# Fitting a nanobody to archaeal RNA polymerase subunit H

How does a binder grip a surface made largely of oily side chains? Burying them away from water is favorable, but they offer no hydrogen bonds to steer a partner into place. The site here, on subunit H of an archaeal DNA-directed RNA polymerase, poses that problem with a helix bearing proline, methionine and leucine, flanked by loops.

Target: MMGHQWVPKHRLMKEDEVLALLAKYGIRKNQLPKMLDGDPMAMLVGAKPGDVIEITRVRETSGENKYYRVVVRSLME

Starting nanobody: QVQLVETGGGLVQPGGSLRLSCTASGFTFSSRLMTWYRQAPGKQRELVAVILTSDGLTNYTDSVRGRFTISRDNTKNMVYLQMNSLKPEDTAVYYCNVWGSSSWGQGTQVTVSS

The predicted pose of the binder on its target:
């Protein structure tokens, strides 16, 4: 049953925000978890391959948590 | 369980219009990402349009932008696809879905004669 699934907020990150994120964690962009460009959330926010999406999930017990995905071309999966 | 019923398909001449409807049940409709996909013969299913039911934000694949309009009615648990200026390449079976679901309806056939 999908009645318990909410759509977490997805936001297309600006380039300077992406650079700051990568520097904070000491990683390269290709080390981020992936999202396909054919994903409906990628379409909603207008994301293209190479963009990074910030996902905000609100949990009753833990508050806001932020997750990051790099968009990749879906034809390569 | 998620149930999706698509209606409104038909045969239309190029330049014509159709309005597709999607009746959704088996899940809480508010605050969902609803989608329309289409599948032409011999091709993979492609995402056409999306709508976030909470605030009505939409987006479209480039090939339909400016011609198709997705909308919703949260009081009826319905999603619509208004298709204008139809072209032969729009010929496909159209499916609605909700993000995160692997359940699909039967779809509705749209045929644009050329």
């Amino acid at each position: 049953m999908m009645g318990h699934q909410w759509v977490p907020k997805h936001r297309l990150m600006k380039e300077d925000e992406v650079l700051a994120l990568l520097a904070k964690y000491g990683i390269r962009k290709n080390q981020l978890p992936k999202m396909l460009d054919g994903d409906p959330m990628a379409m909603l926010v207008g994301a293209k391959p190479g963009d990074v999406i910030e996902i905000t999930r609100v949990r009753e017990t833990s508050g806001e948590n932020k997750y990051y995905r790099v968009v990749v071309r879906s034809l390569m999966e | 369980q998620v149930q999706l019923v698509e209606t409104g398909g038909g045969l239309v001449q190029p330049g014509g219009s159709l309005r597709l409807s999607c009746t959704a049940s088996g899940f809480t409709f508010s605050s969902r990402l609803m989608t329309w996909y289409r599948q032409a013969p011999g091709k993979q299913r492609e995402l056409v349009a999306v709508i976030l039911t909470s605030d009505g934000l939409t987006n479209y694949t480039d090939s339909v932008r400016g011609r198709f309009t997705i909308s919703r009615d949260n009081t009826k648990n319905m999603v619509y696809l208004q298709m204008n200026s139809l072209k032969p390449e729009d010929t496909a079976v159209y499916y609605c879905n909700v993000w995160g679901s692997s359940s699909w309806g039967q779809g509705t056939q749209v045929t644009v004669s050329s």

Numbering runs sequentially along each chain, without an antibody scheme. All structures and binding outcomes are computed from predicted interfaces, not measured.

Initially, the nanobody's L33, T35, L47, V50, L52, N59 and W99 meet the target helix at P40, M41, M43 and L44. W99 also reaches target V7 and P8, while R32 hydrogen-bonds to the backbone of target G3 and Q5. Each mutant alters the working design, the best nanobody so far.

## Mutant 1

Might S31D + L57E + T58W be expected to bind more poorly than the starting nanobody?

No; it should bind better, and it becomes the working design. In CDR1, D31 grazes target W6 and V7 as serine did, and now H4 too. In CDR2, positions 57 and 58 only brush target L44, before and after. These faint contacts neither explain the gain nor single out a replacement.

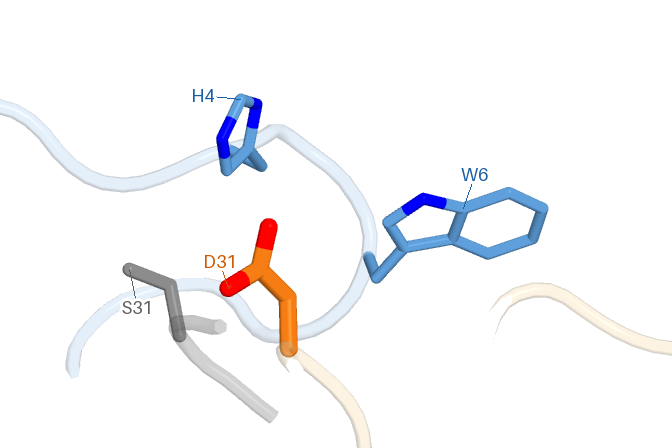
S31D near target H4 and W6, with the old side chain gray, the new one orange and target residues blue. Throughout, dashed lines are the polar contacts of just the one model drawn; some don't hold up in repeat predictions, and the text doesn't count them.

## Mutant 2

What would you expect L33N + N59T + W99F to do to binding?

Probably weaken it greatly. The mutant has no reliable modelled pose. L33 and CDR3's W99 cover target P40 and M41, and N59 hydrogen-bonds to the target's M43 backbone, so any of the three replacements could be responsible.

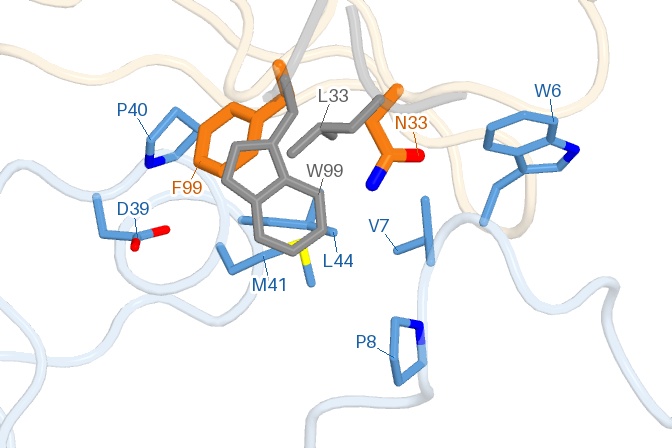
W99F and L33N, laid onto the earlier pose, near target V7, P40, M41 and L44.

## Mutant 3

Where does L33S + L52N + D55L stand against the working design?

Far behind in predicted binding, with its placement uncertain. Leucines 33 and 52 both lie against target L44, whereas D55 has no steady contact. Making both leucines polar plausibly spoils a hydrophobic patch.

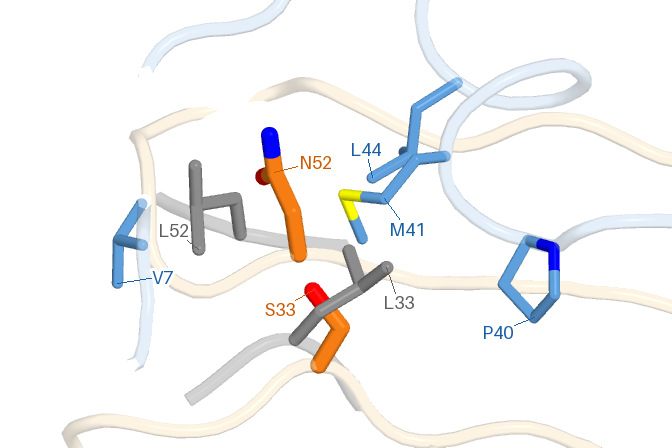
L33S and L52N near target V7, P40, M41 and L44.

## Mutant 4

Might D31A + L33S + W58T be expected to bind more poorly?

Yes, far poorer binding is expected, and no trustworthy pose emerges. D31 and W58 only skim the target, while L33 nestles against target P40, M41 and L44. The small, polar S33 is the likeliest cause, though it is not tested alone.

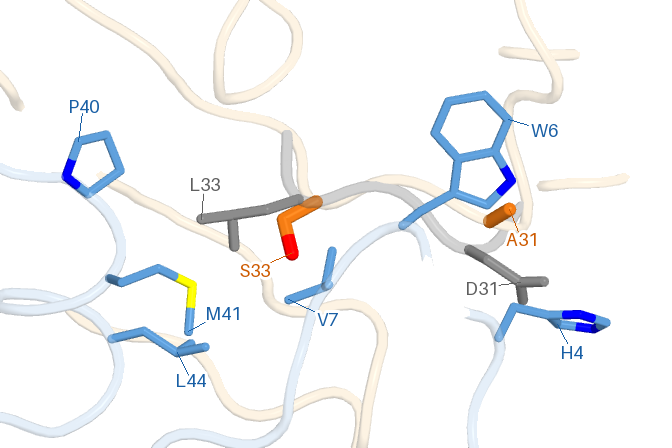
L33S and D31A, laid onto the earlier pose, near target W6, P40, M41 and L44.

## Mutant 5

What should L52M do to binding?

Probably weaken it. At this CDR2 position, methionine meets target V7 and L44 just as leucine does. Both are hydrophobic, so the difference may lie in leucine's compact, branched shape.

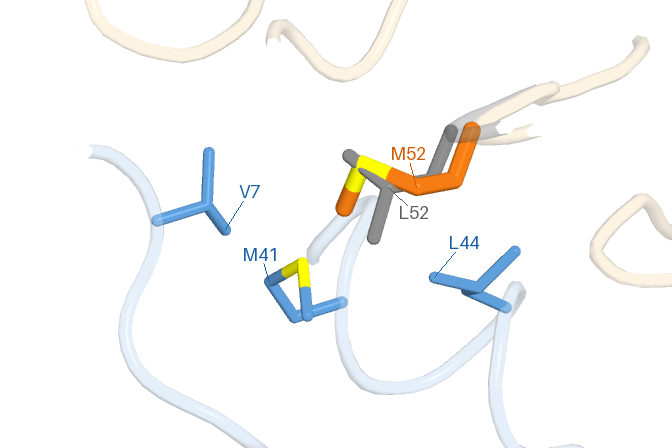
L52M near target V7, M41 and L44.

## Mutant 6

Where does D31Q stand against the working design?

Behind it in predicted binding. Aspartate grazes target H4, W6 and V7, while the longer, neutral glutamine rests against W6. The contacts do not explain why this closer approach fares worse.

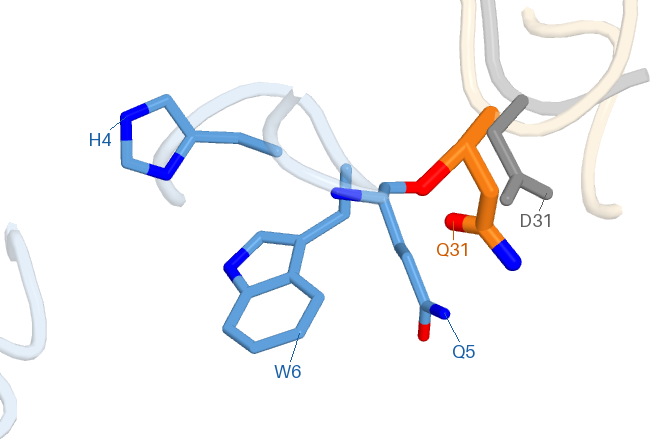
D31Q near target H4, Q5 and W6.

## Mutant 7

Might D31S + R32G + T35I be expected to bind more poorly?

Yes, poorer binding is expected. In CDR1, R32 now leans on target W6, and glycine gives that up, merely brushing V7. S31 no longer grazes target H4, and I35 meets target P40 as threonine does. Losing arginine's packing may matter, but the effects cannot be separated.

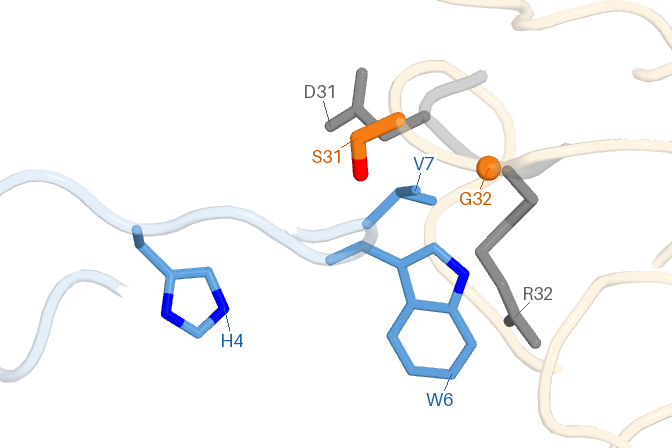
D31S and R32G near target H4, W6 and V7.

## Mutant 8

What would you expect E57V to do to binding?

Probably weaken it. Valine settles against target L44, which glutamate only brushes, so the contacts do not account for the loss. A charged side chain may suit this partly peripheral position better than an oily one.

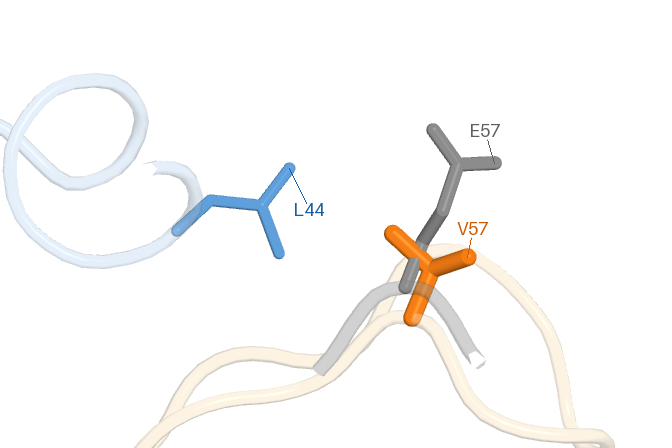
E57V beside target L44.

## Mutant 9

Where does G100R stand against the working design?

Ahead in predicted binding, so R100 is carried forward. Neither glycine nor arginine at this CDR3 position touches the target steadily. Replacing a flexible glycine might steady the neighboring W99, but that is conjecture.

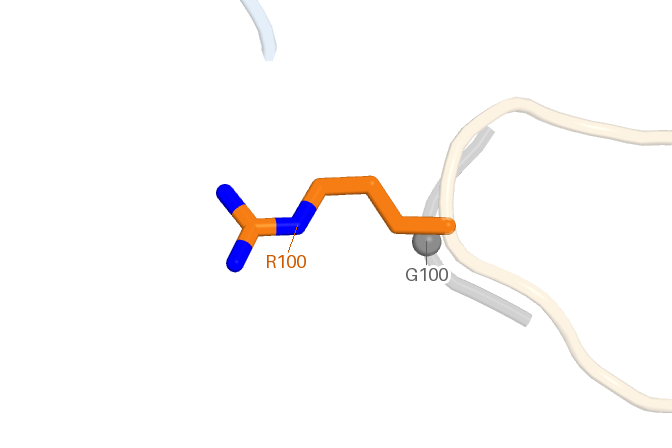
G100R, with no target residue close enough to be drawn.

## Mutant 10

Might L52Y be expected to bind more poorly?

Yes, far poorer binding is expected. Tyrosine keeps leucine's partners, target V7 and L44, but presents a broad ring with a hydroxyl. Together with the methionine result, this suggests that shape matters here beyond simply making contact.

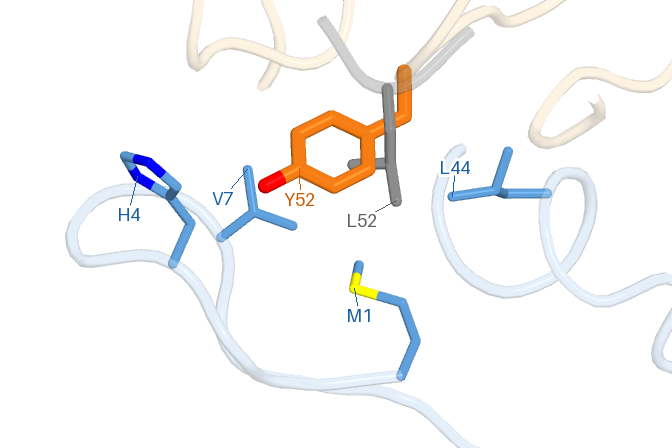
L52Y near target M1, H4, V7 and L44.

## Mutant 11

What should L33I + E57A + N59E do to binding?

Probably weaken it greatly, and the pose cannot be trusted. All three original residues meet target L44 in the current model. Isoleucine shifts the branching at 33, alanine shortens 57, and glutamate lacks the amide donor that N59 can offer the target's M43 backbone. Each could contribute.

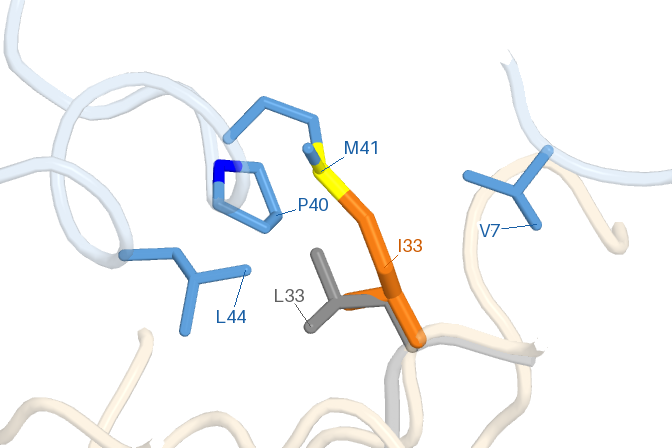
L33I near target V7, P40, M41 and L44.

## Mutant 12

Where does V50P stand against the working design?

Far behind in predicted binding. Proline retains valine's contacts with target P40, M43 and L44, but the nanobody's L33 loses touch with L44. Proline restricts the backbone and lacks an amide hydrogen, so it may distort this part of CDR2 and the packing nearby.

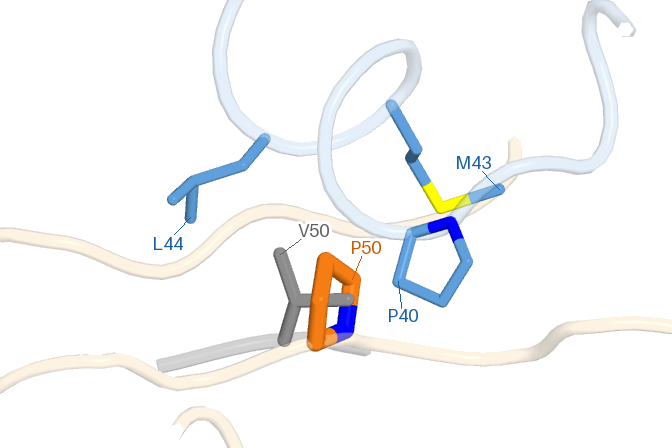
V50P near target P40, M43 and L44.

## Mutant 13

Might D31T be expected to bind more poorly?

No; binding should be similar, and the working design keeps D31. Both residues just graze target W6 and V7. The negative charge seems dispensable, and given the glutamine result, a short polar side chain may be what suits this edge.

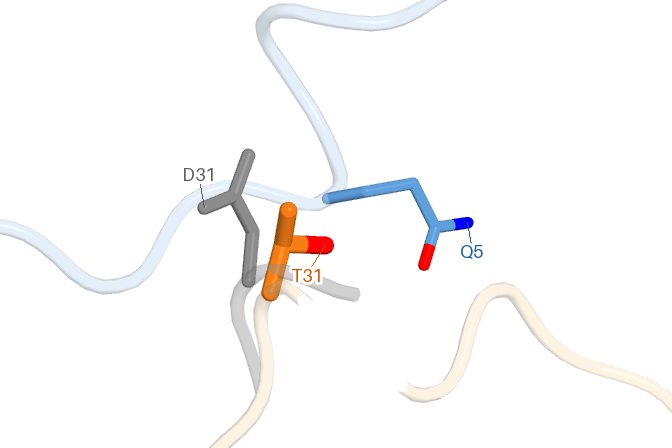
D31T near target Q5.

## Mutant 14

What would you expect R32T + L33F + L52S to do to binding?

Probably weaken it greatly. T32 and S52 make no steady contact, giving up target W6 and the V7–L44 pair respectively. F33 keeps target M41 and L44 but trades P40 for V7, and the nanobody's V50 also loses P40. Bulk at 33 combined with shrinkage nearby may unseat the helix.

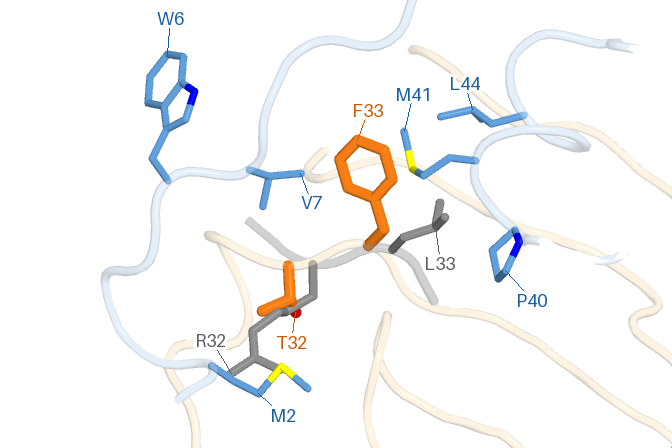
L33F and R32T near target W6, V7, P40, M41 and L44.

## Mutant 15

Where does N59L stand against the working design?

Far behind in predicted binding, with no dependable pose. In CDR2, N59 lies against target M43 and L44 and hydrogen-bonds to the M43 backbone. Leucine is similar in size but its side chain cannot form that bond, suggesting that this polar anchor helps position the nanobody.

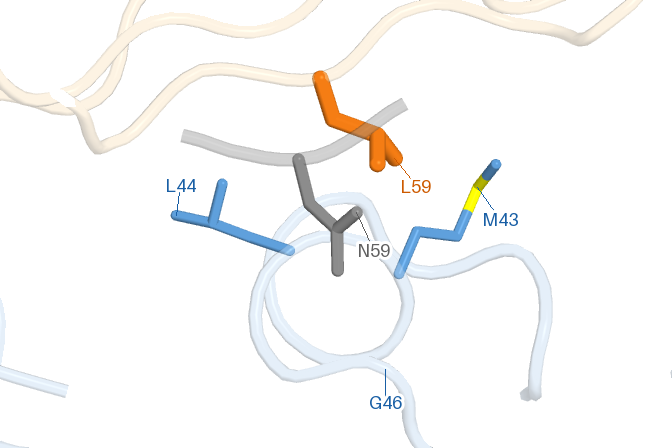
N59L near target M43, L44 and G46.

## Mutant 16

Might L33I on its own be expected to bind more poorly?

Yes, far poorer binding is expected. Isoleucine keeps target M41 and gains V7, but loses P40 and L44. A new contact between the nanobody's framework Q44 and target E77 does not compensate. The two side chains are isomers, so branching closer to the backbone apparently spoils the fit.

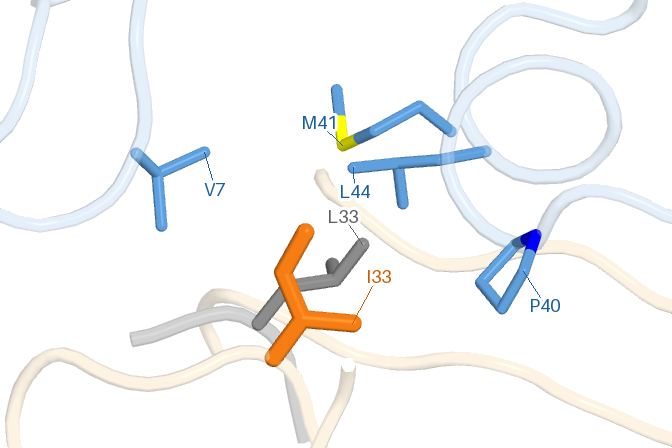
L33I near target V7, P40, M41 and L44.

## Mutant 17

What should L33S + E57L + W58T do to binding?

Probably weaken it greatly, leaving the placement uncertain. Positions 57 and 58, beside target L44, revert to their starting residues, while serine replaces the leucine spanning target P40, M41 and L44. Serine is the main suspect, since every mutant altering L33 has fared much worse.

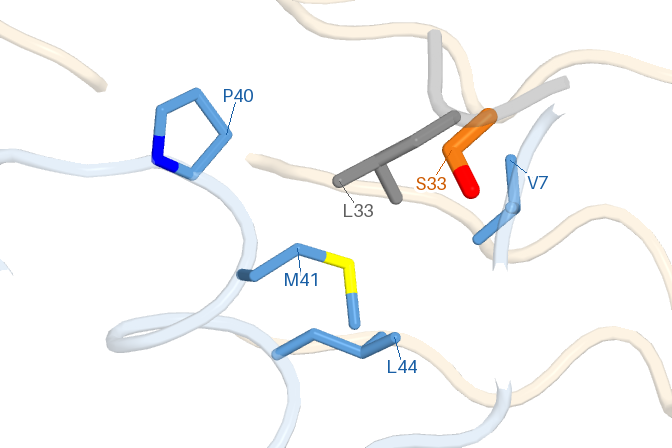
L33S, laid onto the earlier pose, near target V7, P40, M41 and L44.

## Mutant 18

Where does D31G + R32K + E57L stand against the working design?

Behind it in predicted binding. K32 keeps the positive charge but rests on target Q5 instead of W6. G31 grazes target Q5 and V7 instead of W6 and V7, and L57 only brushes target L44, where glutamate sits closer. Losing W6 may contribute, though no replacement is isolated.

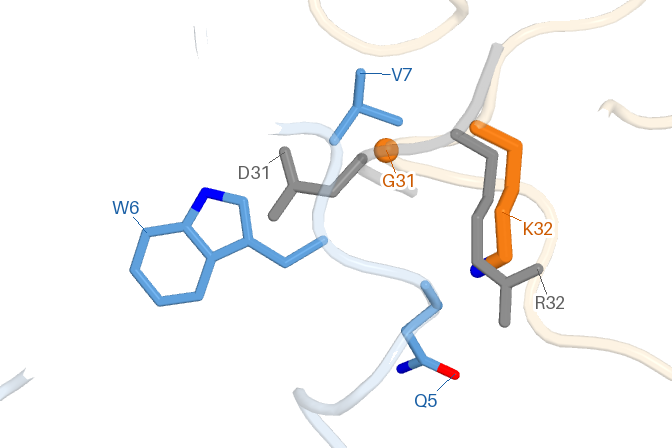
R32K and D31G near target Q5, W6 and V7.

## What the target wants

The best design is mutant 9, carrying S31D + L57E + T58W + G100R. It is predicted to bind far better than the starting nanobody, with moderate confidence in its modelled interface.

Final nanobody: QVQLVETGGGLVQPGGSLRLSCTASGFTFSDRLMTWYRQAPGKQRELVAVILTSDGEWNYTDSVRGRFTISRDNTKNMVYLQMNSLKPEDTAVYYCNVWRSSSWGQGTQVTVSS

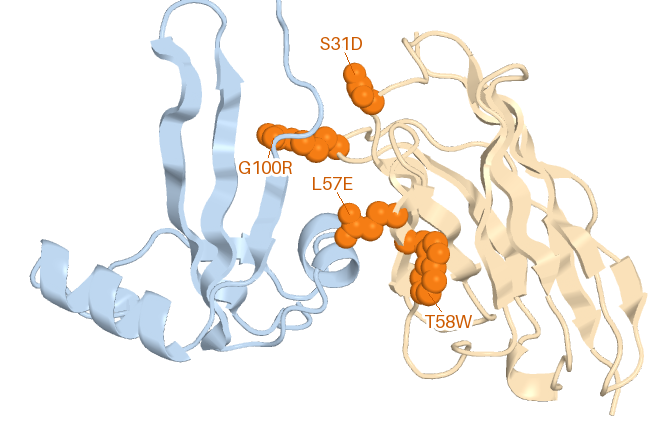
The final complex, with the target pale blue, the nanobody pale orange and side chains that differ from the start as orange spheres.

The predictions favor a closely fitted hydrophobic face over target V7, P40, M41, M43 and L44. On the nanobody, that means leucine at 33 and 52 and valine at 50. T35, L47 and W99 complete the face, with W99 also hydrogen-bonding to target D39, though none is tested alone. Asparagine is favored at 59, probably for its bond to the target's M43 backbone.

Around the nanobody's rim, the predictions favor aspartate or threonine at 31, glutamate over valine at 57, and arginine over glycine at 100. R32 against target W6 looks worth keeping, on less direct evidence. They disfavor reshaping either central leucine, even conservatively, putting proline at 50, or making 59 hydrophobic.